Designing a minibinder against an AsnC-type protein

An arginine stood out from an exposed strand of the target, a bacterial HTH asnC-type domain-containing protein, beside a helix bearing both oily and charged side chains. None of the structures or binding effects described here was measured; all were predicted by computer.

Target sequence: MGLLVKLDALDVRILETLQNNGKLSNVDLAKIVGLSPSPCLARVKALEGQGLISRYVALLDPEVLGRLMSVFIQVRLERQAVEQLGVFENAVAGFPEVMECYLMTGEADYMLRVIVPNLGALQQFIERLSRIEGVANIRSSFALKQVKYNTAYPVRDITKWNSK

Starting binder, 79 residues: MEYERYRFGGMEIDWWKNPETNTSRIEVTIYIGNLEITFDLMIDDDDEEDRELLREFLEMLYNVYEKLEEEYREEERRR

Folding the sequences together gives this model.
Amino acid sequence: MGLLVKLDALDVRILETLQNNGKLSNVDLAKIVGLSPSPCLARVKALEGQGLISRYVALLDPEVLGRLMSVFIQVRLERQAVEQLGVFENAVAGFPEVMECYLMTGEADYMLRVIVPNLGALQQFIERLSRIEGVANIRSSFALKQVKYNTAYPVRDITKWNSK
Amino acid sequence: MEYERYRFGGMEIDWWKNPETNTSRIEVTIYIGNLEITFDLMIDDDDEEDRELLREFLEMLYNVYEKLEEEYREEERRR
Repeated sequence: MGLLVKLDALDVRILETLQNNGKLSNVDLAKIVGLSPSPCLARVKALEGQGLISRYVALLDPEVLGRLMSVFIQVRLERQAVEQLGVFENAVAGFPEVMECYLMTGEADYMLRVIVPNLGALQQFIERLSRIEGVANIRSSFALKQVKYNTAYPVRDITKWNSK
Repeated sequence: MEYERYRFGGMEIDWWKNPETNTSRIEVTIYIGNLEITFDLMIDDDDEEDRELLREFLEMLYNVYEKLEEEYREEERRR
């Protein structure tokens, strides 16, 4: 079983290029990937229409936003019943401080990445998290260093993995 | 590696000191009824900013404990 959508080498180059600079003009994108502008635009529109390109966003420089603390939080619920999972997930969806939340295999039920500007904000966040019905255990650790953060999927490598 | 444990109210502080690197790992656990909250911090024992962060962190966690413990006791009185 291969990809859900068939991609040729030009589609892969388009995706690699756009994931690193989504603000490129179509003319510049076409030049980079070796197409004239009309067929390049057609391919981009097809990738958007298929849902492979889901949206375009700006990435902000967190240093310009100030000193933010990254905290990784593991949460264990008292019970893993469907209703309890839903209560936790609905509450977390409303927390703007939560950048990521994953339902995990293993000892903890959820892993969160949380961004706060200071310890006072962290205090308020922990209090809110603790008040969610069903929460039994919260374990938090500071991220000391962001060693890597990459938003670009390695599309060329992924197509190779699926062809084997 | 040197280890000590301190207890203060509902807070339990586990402190591992590495004398070779002069760094410490501190784990603070607070208990409120059946709820357990644990937080980890690593500090450079020689860094004044790290020591100040530790003091502020312990104060913050004590404030969390005091507030949640009072709310827990209030709910127990209403039963």

The binder's fourth strand paired backbone to backbone with the target's A136, I138 and S140, while binder residues E27 and D40 formed salt bridges with that arginine, R139. The binder's helix lay along the target's helix from L119 to R131. Each mutant was built on the best design so far, the incumbent, and compared with it.

When E4R/K67N was modeled, the complex was stabilized. The binder's helix residue K67 had formed a salt bridge with the target's E127, but also sat near the positive R131. Neutral asparagine hydrogen-bonded to E127 without that repulsion, a plausible benefit. Position 4, on the first strand, made no lasting contact either way. The substitutions were not tested separately, and both were carried forward.

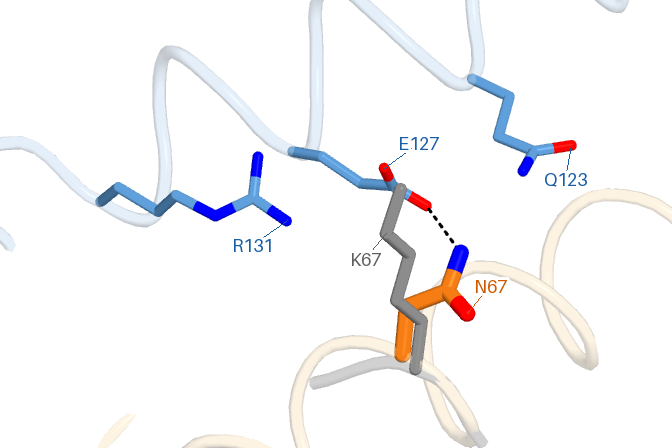
K67N near the target's Q123, E127 and R131, with the old side chain gray, the new one orange and target residues blue. Here and below, any dashes link polar atoms that lie close in one sampled model; the text follows the consensus of the predictions, so the two can differ.

The predicted effect of E27V/L41P on binding was severely detrimental. Valine on the third strand gave up the salt bridge to the target's R139, and proline on the fourth lost leucine's contact with the target's F142. Proline also lacks the backbone NH used in strand pairing.

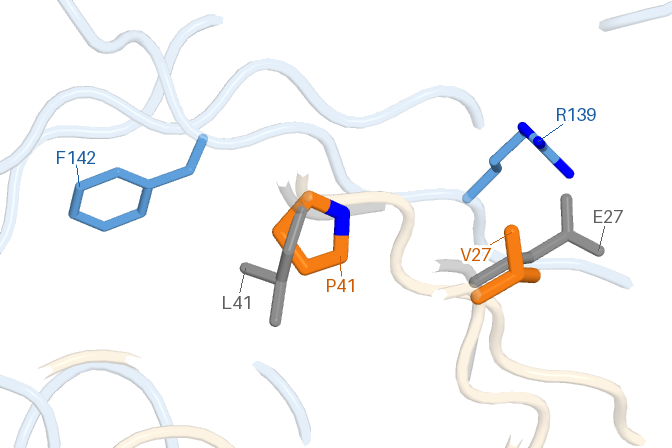
E27V/L41P with the target's R139 and F142.

In silico, the V64F/E71D mutant's affinity fell far below the incumbent's. Phenylalanine added a contact with the target's I126, while aspartate kept the bridge to R131 but came near the negative E127. The binder's N67 lost hold of E127, and its M60 left the target's L122, suggesting that the helix had been nudged out of place.

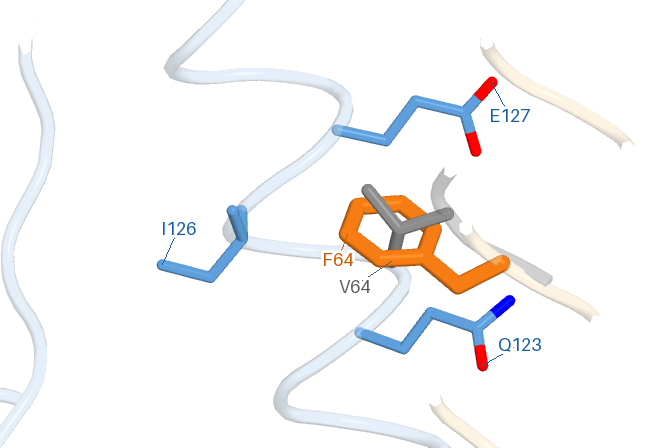
V64F with the target's Q123, I126 and E127.

F57P/E71V was likely a major setback. The binder's F57 had touched the target's L119 and F142, whereas proline reached only L119 and may have distorted the helix. Valine at 71, with no charge to offer, only grazed the target's R131.

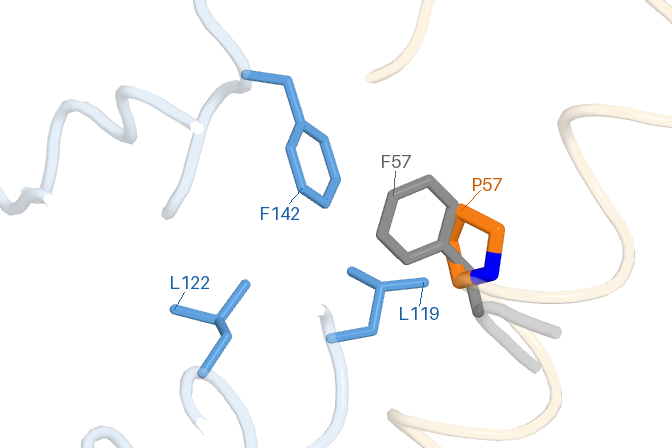
F57P with the target's L119, L122 and F142.

Introducing L41Y/N67W sharply decreased the predicted affinity. Tyrosine still met the target's F142, as leucine had. Tryptophan lay against the target's E127 and R131 but lost asparagine's hydrogen bond, and the binder's V64 slipped off E127. A bulky ring may have suited this charged patch poorly, though the tyrosine could share the blame.

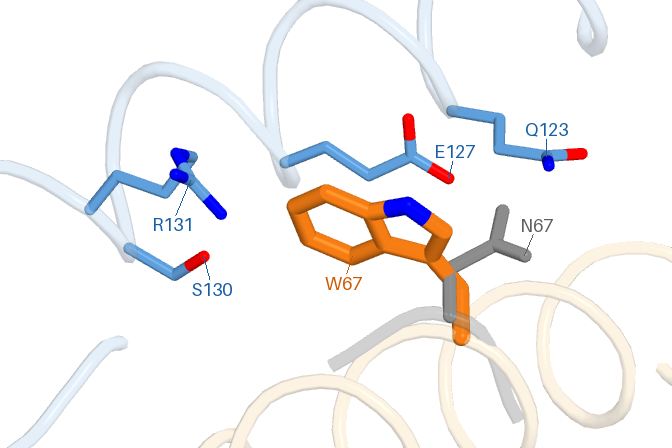
N67W with the target's Q123, E127, S130 and R131.

According to the prediction, the E36K mutant bound about as well as the incumbent and was set aside. A hydrogen bond to the target's N137 became a simple contact. This strand position held the target's A136 and I138 through its backbone, which probably explained why its charge could be reversed.

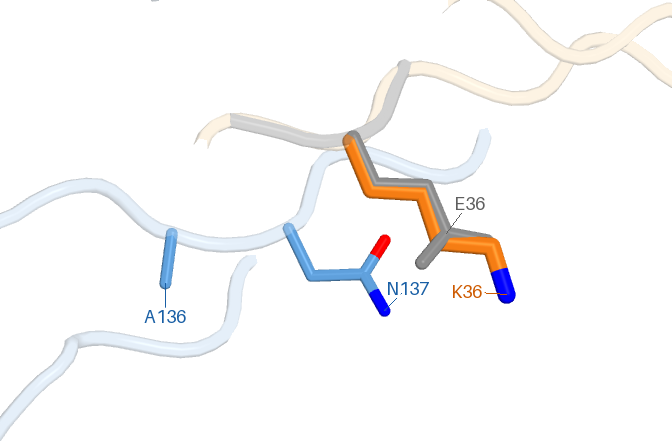
E36K with the target's A136 and N137.

When L53F was modeled, the complex became more stable. Leucine at this helix position had made no persistent contact, but phenylalanine reached the target's M69, L119 and F142. The larger ring apparently filled out a hydrophobic patch, shielding more oily surface from water. This mutant became the incumbent.

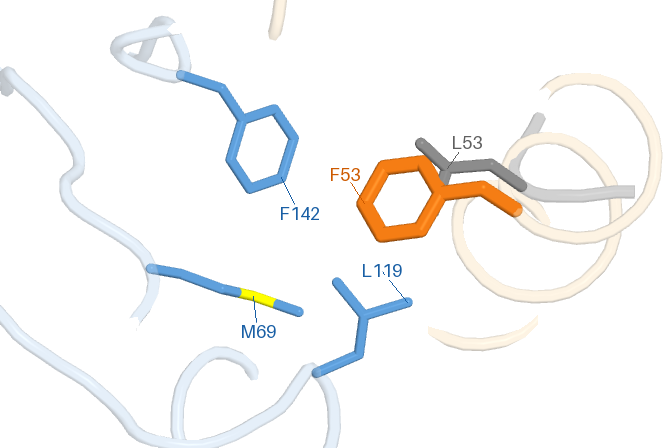
L53F with the target's M69, L119 and F142.

The computed effect of I32V/E36K was neutral. Position 32, on the third strand, stayed clear of the target, and K36 preserved the backbone pairing. The binder's I37 and L68 lost touch with the target's I126 and E127, respectively, at no evident cost.

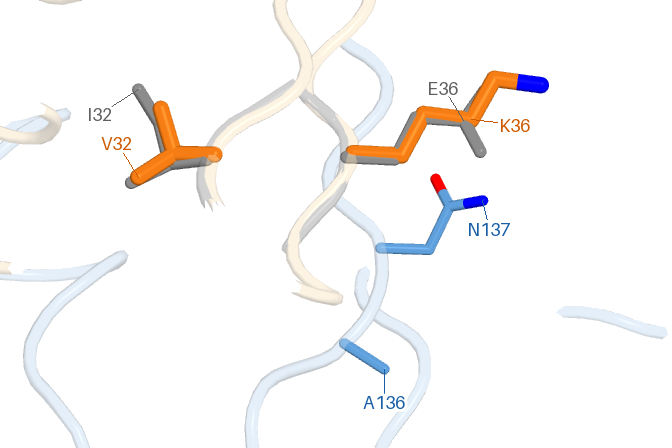
I32V/E36K, shown near the target's A136 and N137.

In silico, the E36K/I37M mutant's affinity was on par with the incumbent's. The strand pairing held, and methionine kept isoleucine's contact with the target's I138 but not with I126. The binder's F39 and L68 also shed contacts, while its F57 gained one with the target's L119.

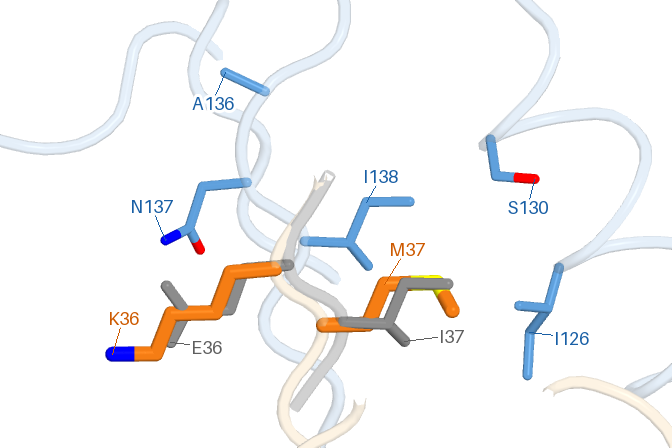
E36K/I37M with the target's I126, S130, A136, N137 and I138.

E27D was likely a wash. Although shorter than glutamate, aspartate still formed the salt bridge with the target's R139, so either acid seemed to serve here.

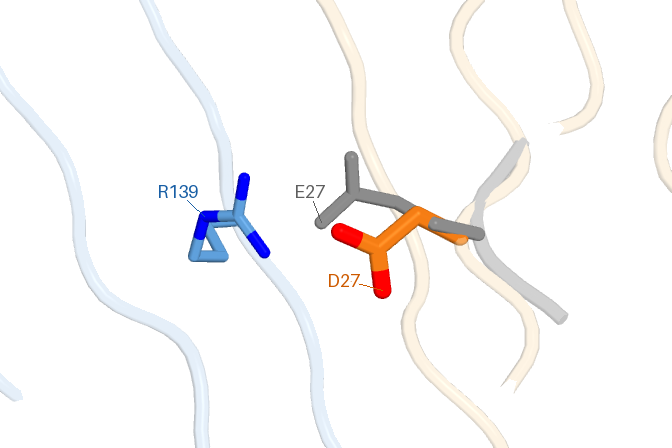
E27D with the target's R139.

Introducing M60L decreased the predicted affinity. Both side chains reached from the binder's helix to the target's L119, L122 and Q123, so the contacts did not explain the drop. Flexible methionine may simply have fitted better than branched leucine.

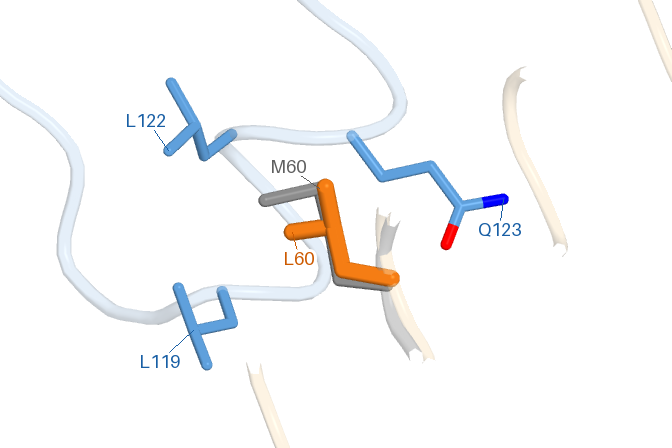
M60L with the target's L119, L122 and Q123.

According to the prediction, the F53L/E71D mutant bound worse than the incumbent. Leucine lost the target's M69 and F142 and only brushed L119, while aspartate maintained the bridge to R131. Given the earlier gain from L53F alone, removing the ring was the likelier cause.

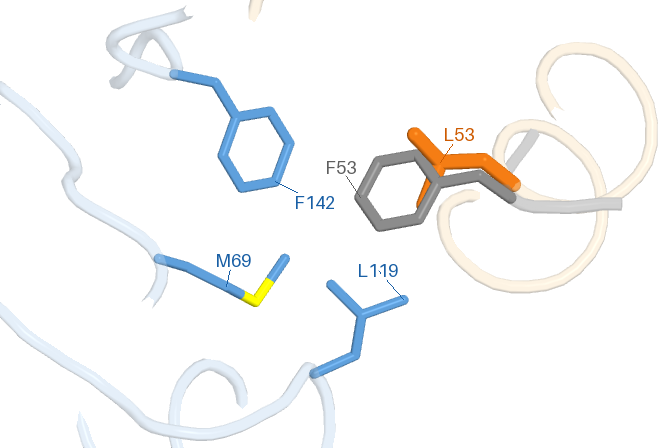
F53L with the target's M69, L119 and F142.

When E27D/V64I was modeled, the complex was essentially unaffected. This time aspartate made only marginal contact with the target's R139, while isoleucine added I126 to valine's contacts with Q123 and E127. Phenylalanine had also reached I126, and neither mutant came out ahead.

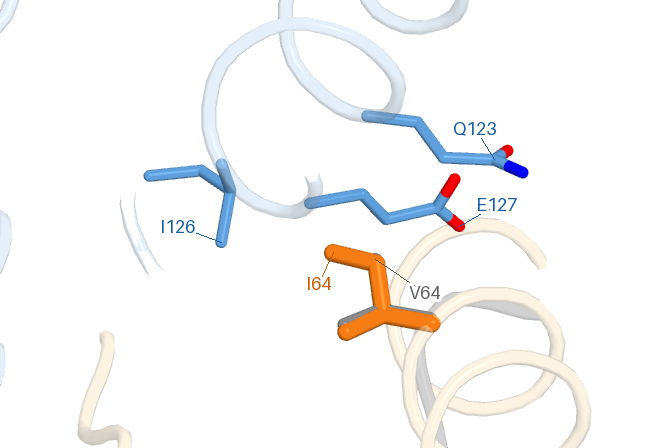
V64I with the target's Q123, I126 and E127.

The predicted effect of N63Q was neutral. Asparagine on the binder's helix had skimmed the target's Q123 and E127. The longer glutamine settled against Q123, apparently too modest a change to matter.

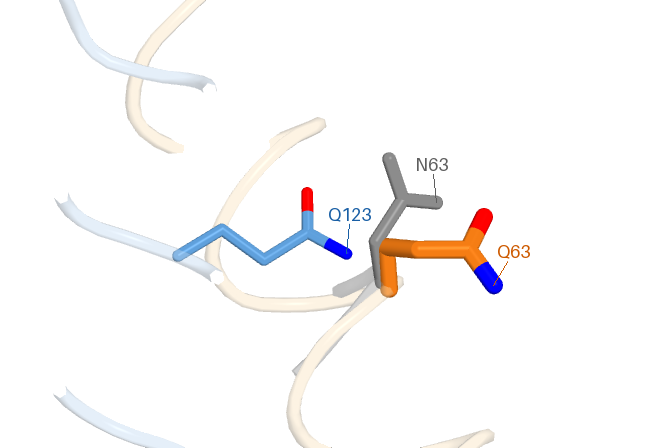
N63Q with the target's Q123.

In silico, the E36K/D45P mutant's affinity improved over the incumbent's, and both substitutions were kept. K36 retained the backbone pairing and touched the target's N137, and the binder's F57 gained contact with the target's L119. Loop position 45 stayed off the interface. Since E36K had been neutral earlier, proline may have helped by stiffening the loop, but it was never tested alone.

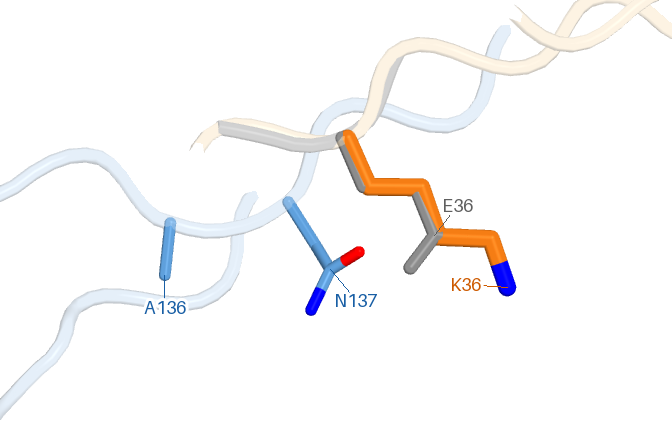
E36K with the target's A136 and N137.

T38D/F39H was likely a setback. On the pairing strand, D38 gained a salt bridge to the target's R139, but the binder's D40 lost its own. Histidine hydrogen-bonded to the target's S140 and still touched F142, yet gave up phenylalanine's contacts with L122 and I126. The new polar bonds seemingly failed to repay those losses.

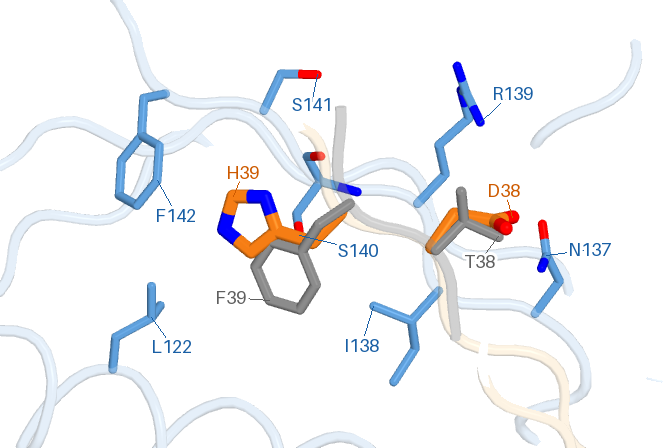
T38D/F39H with the target's L122 and its strand from N137 to F142.

The best design overall was therefore the E36K/D45P mutant, which carried E4R/E36K/D45P/L53F/K67N relative to the start. It was predicted to bind far better than the starting design, with a confidently modeled interface.

Final sequence: MEYRRYRFGGMEIDWWKNPETNTSRIEVTIYIGNLKITFDLMIDPDDEEDREFLREFLEMLYNVYENLEEEYREEERRR

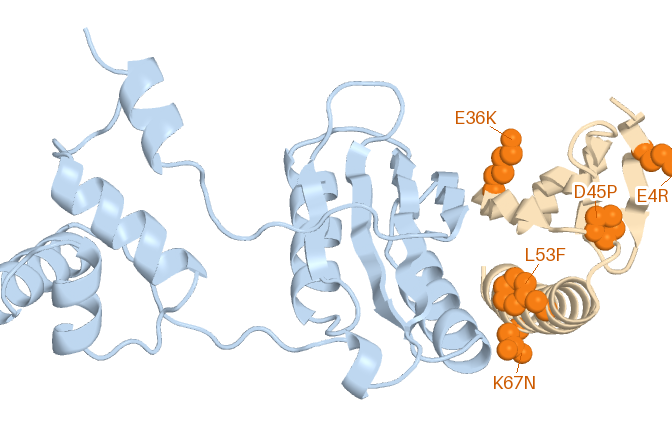
The final complex, with the target pale blue, the binder pale orange and side chains that differ from the start as orange spheres.

For this target, the predictions favored a binder strand paired with A136, I138 and S140, with acids at binder positions 27 and 40 facing R139. They also favored hydrophobic cover for the target's M69, L119, L122, I126 and F142, supplied by the binder's I37, F39, L41, F53, F57 and M60. The clearest single-substitution evidence was for phenylalanine at 53 and methionine at 60. Opposite the target's E127 and R131, the preferred binder had a compact aliphatic residue at 64, a neutral hydrogen-bonding residue at 67 and glutamate at 71.

The choices to avoid, all inferred from paired substitutions, were proline in the contacting strand or helix, large rings at binder positions 64 and 67, a polar residue at 39, and loss of the acids facing the target's arginines.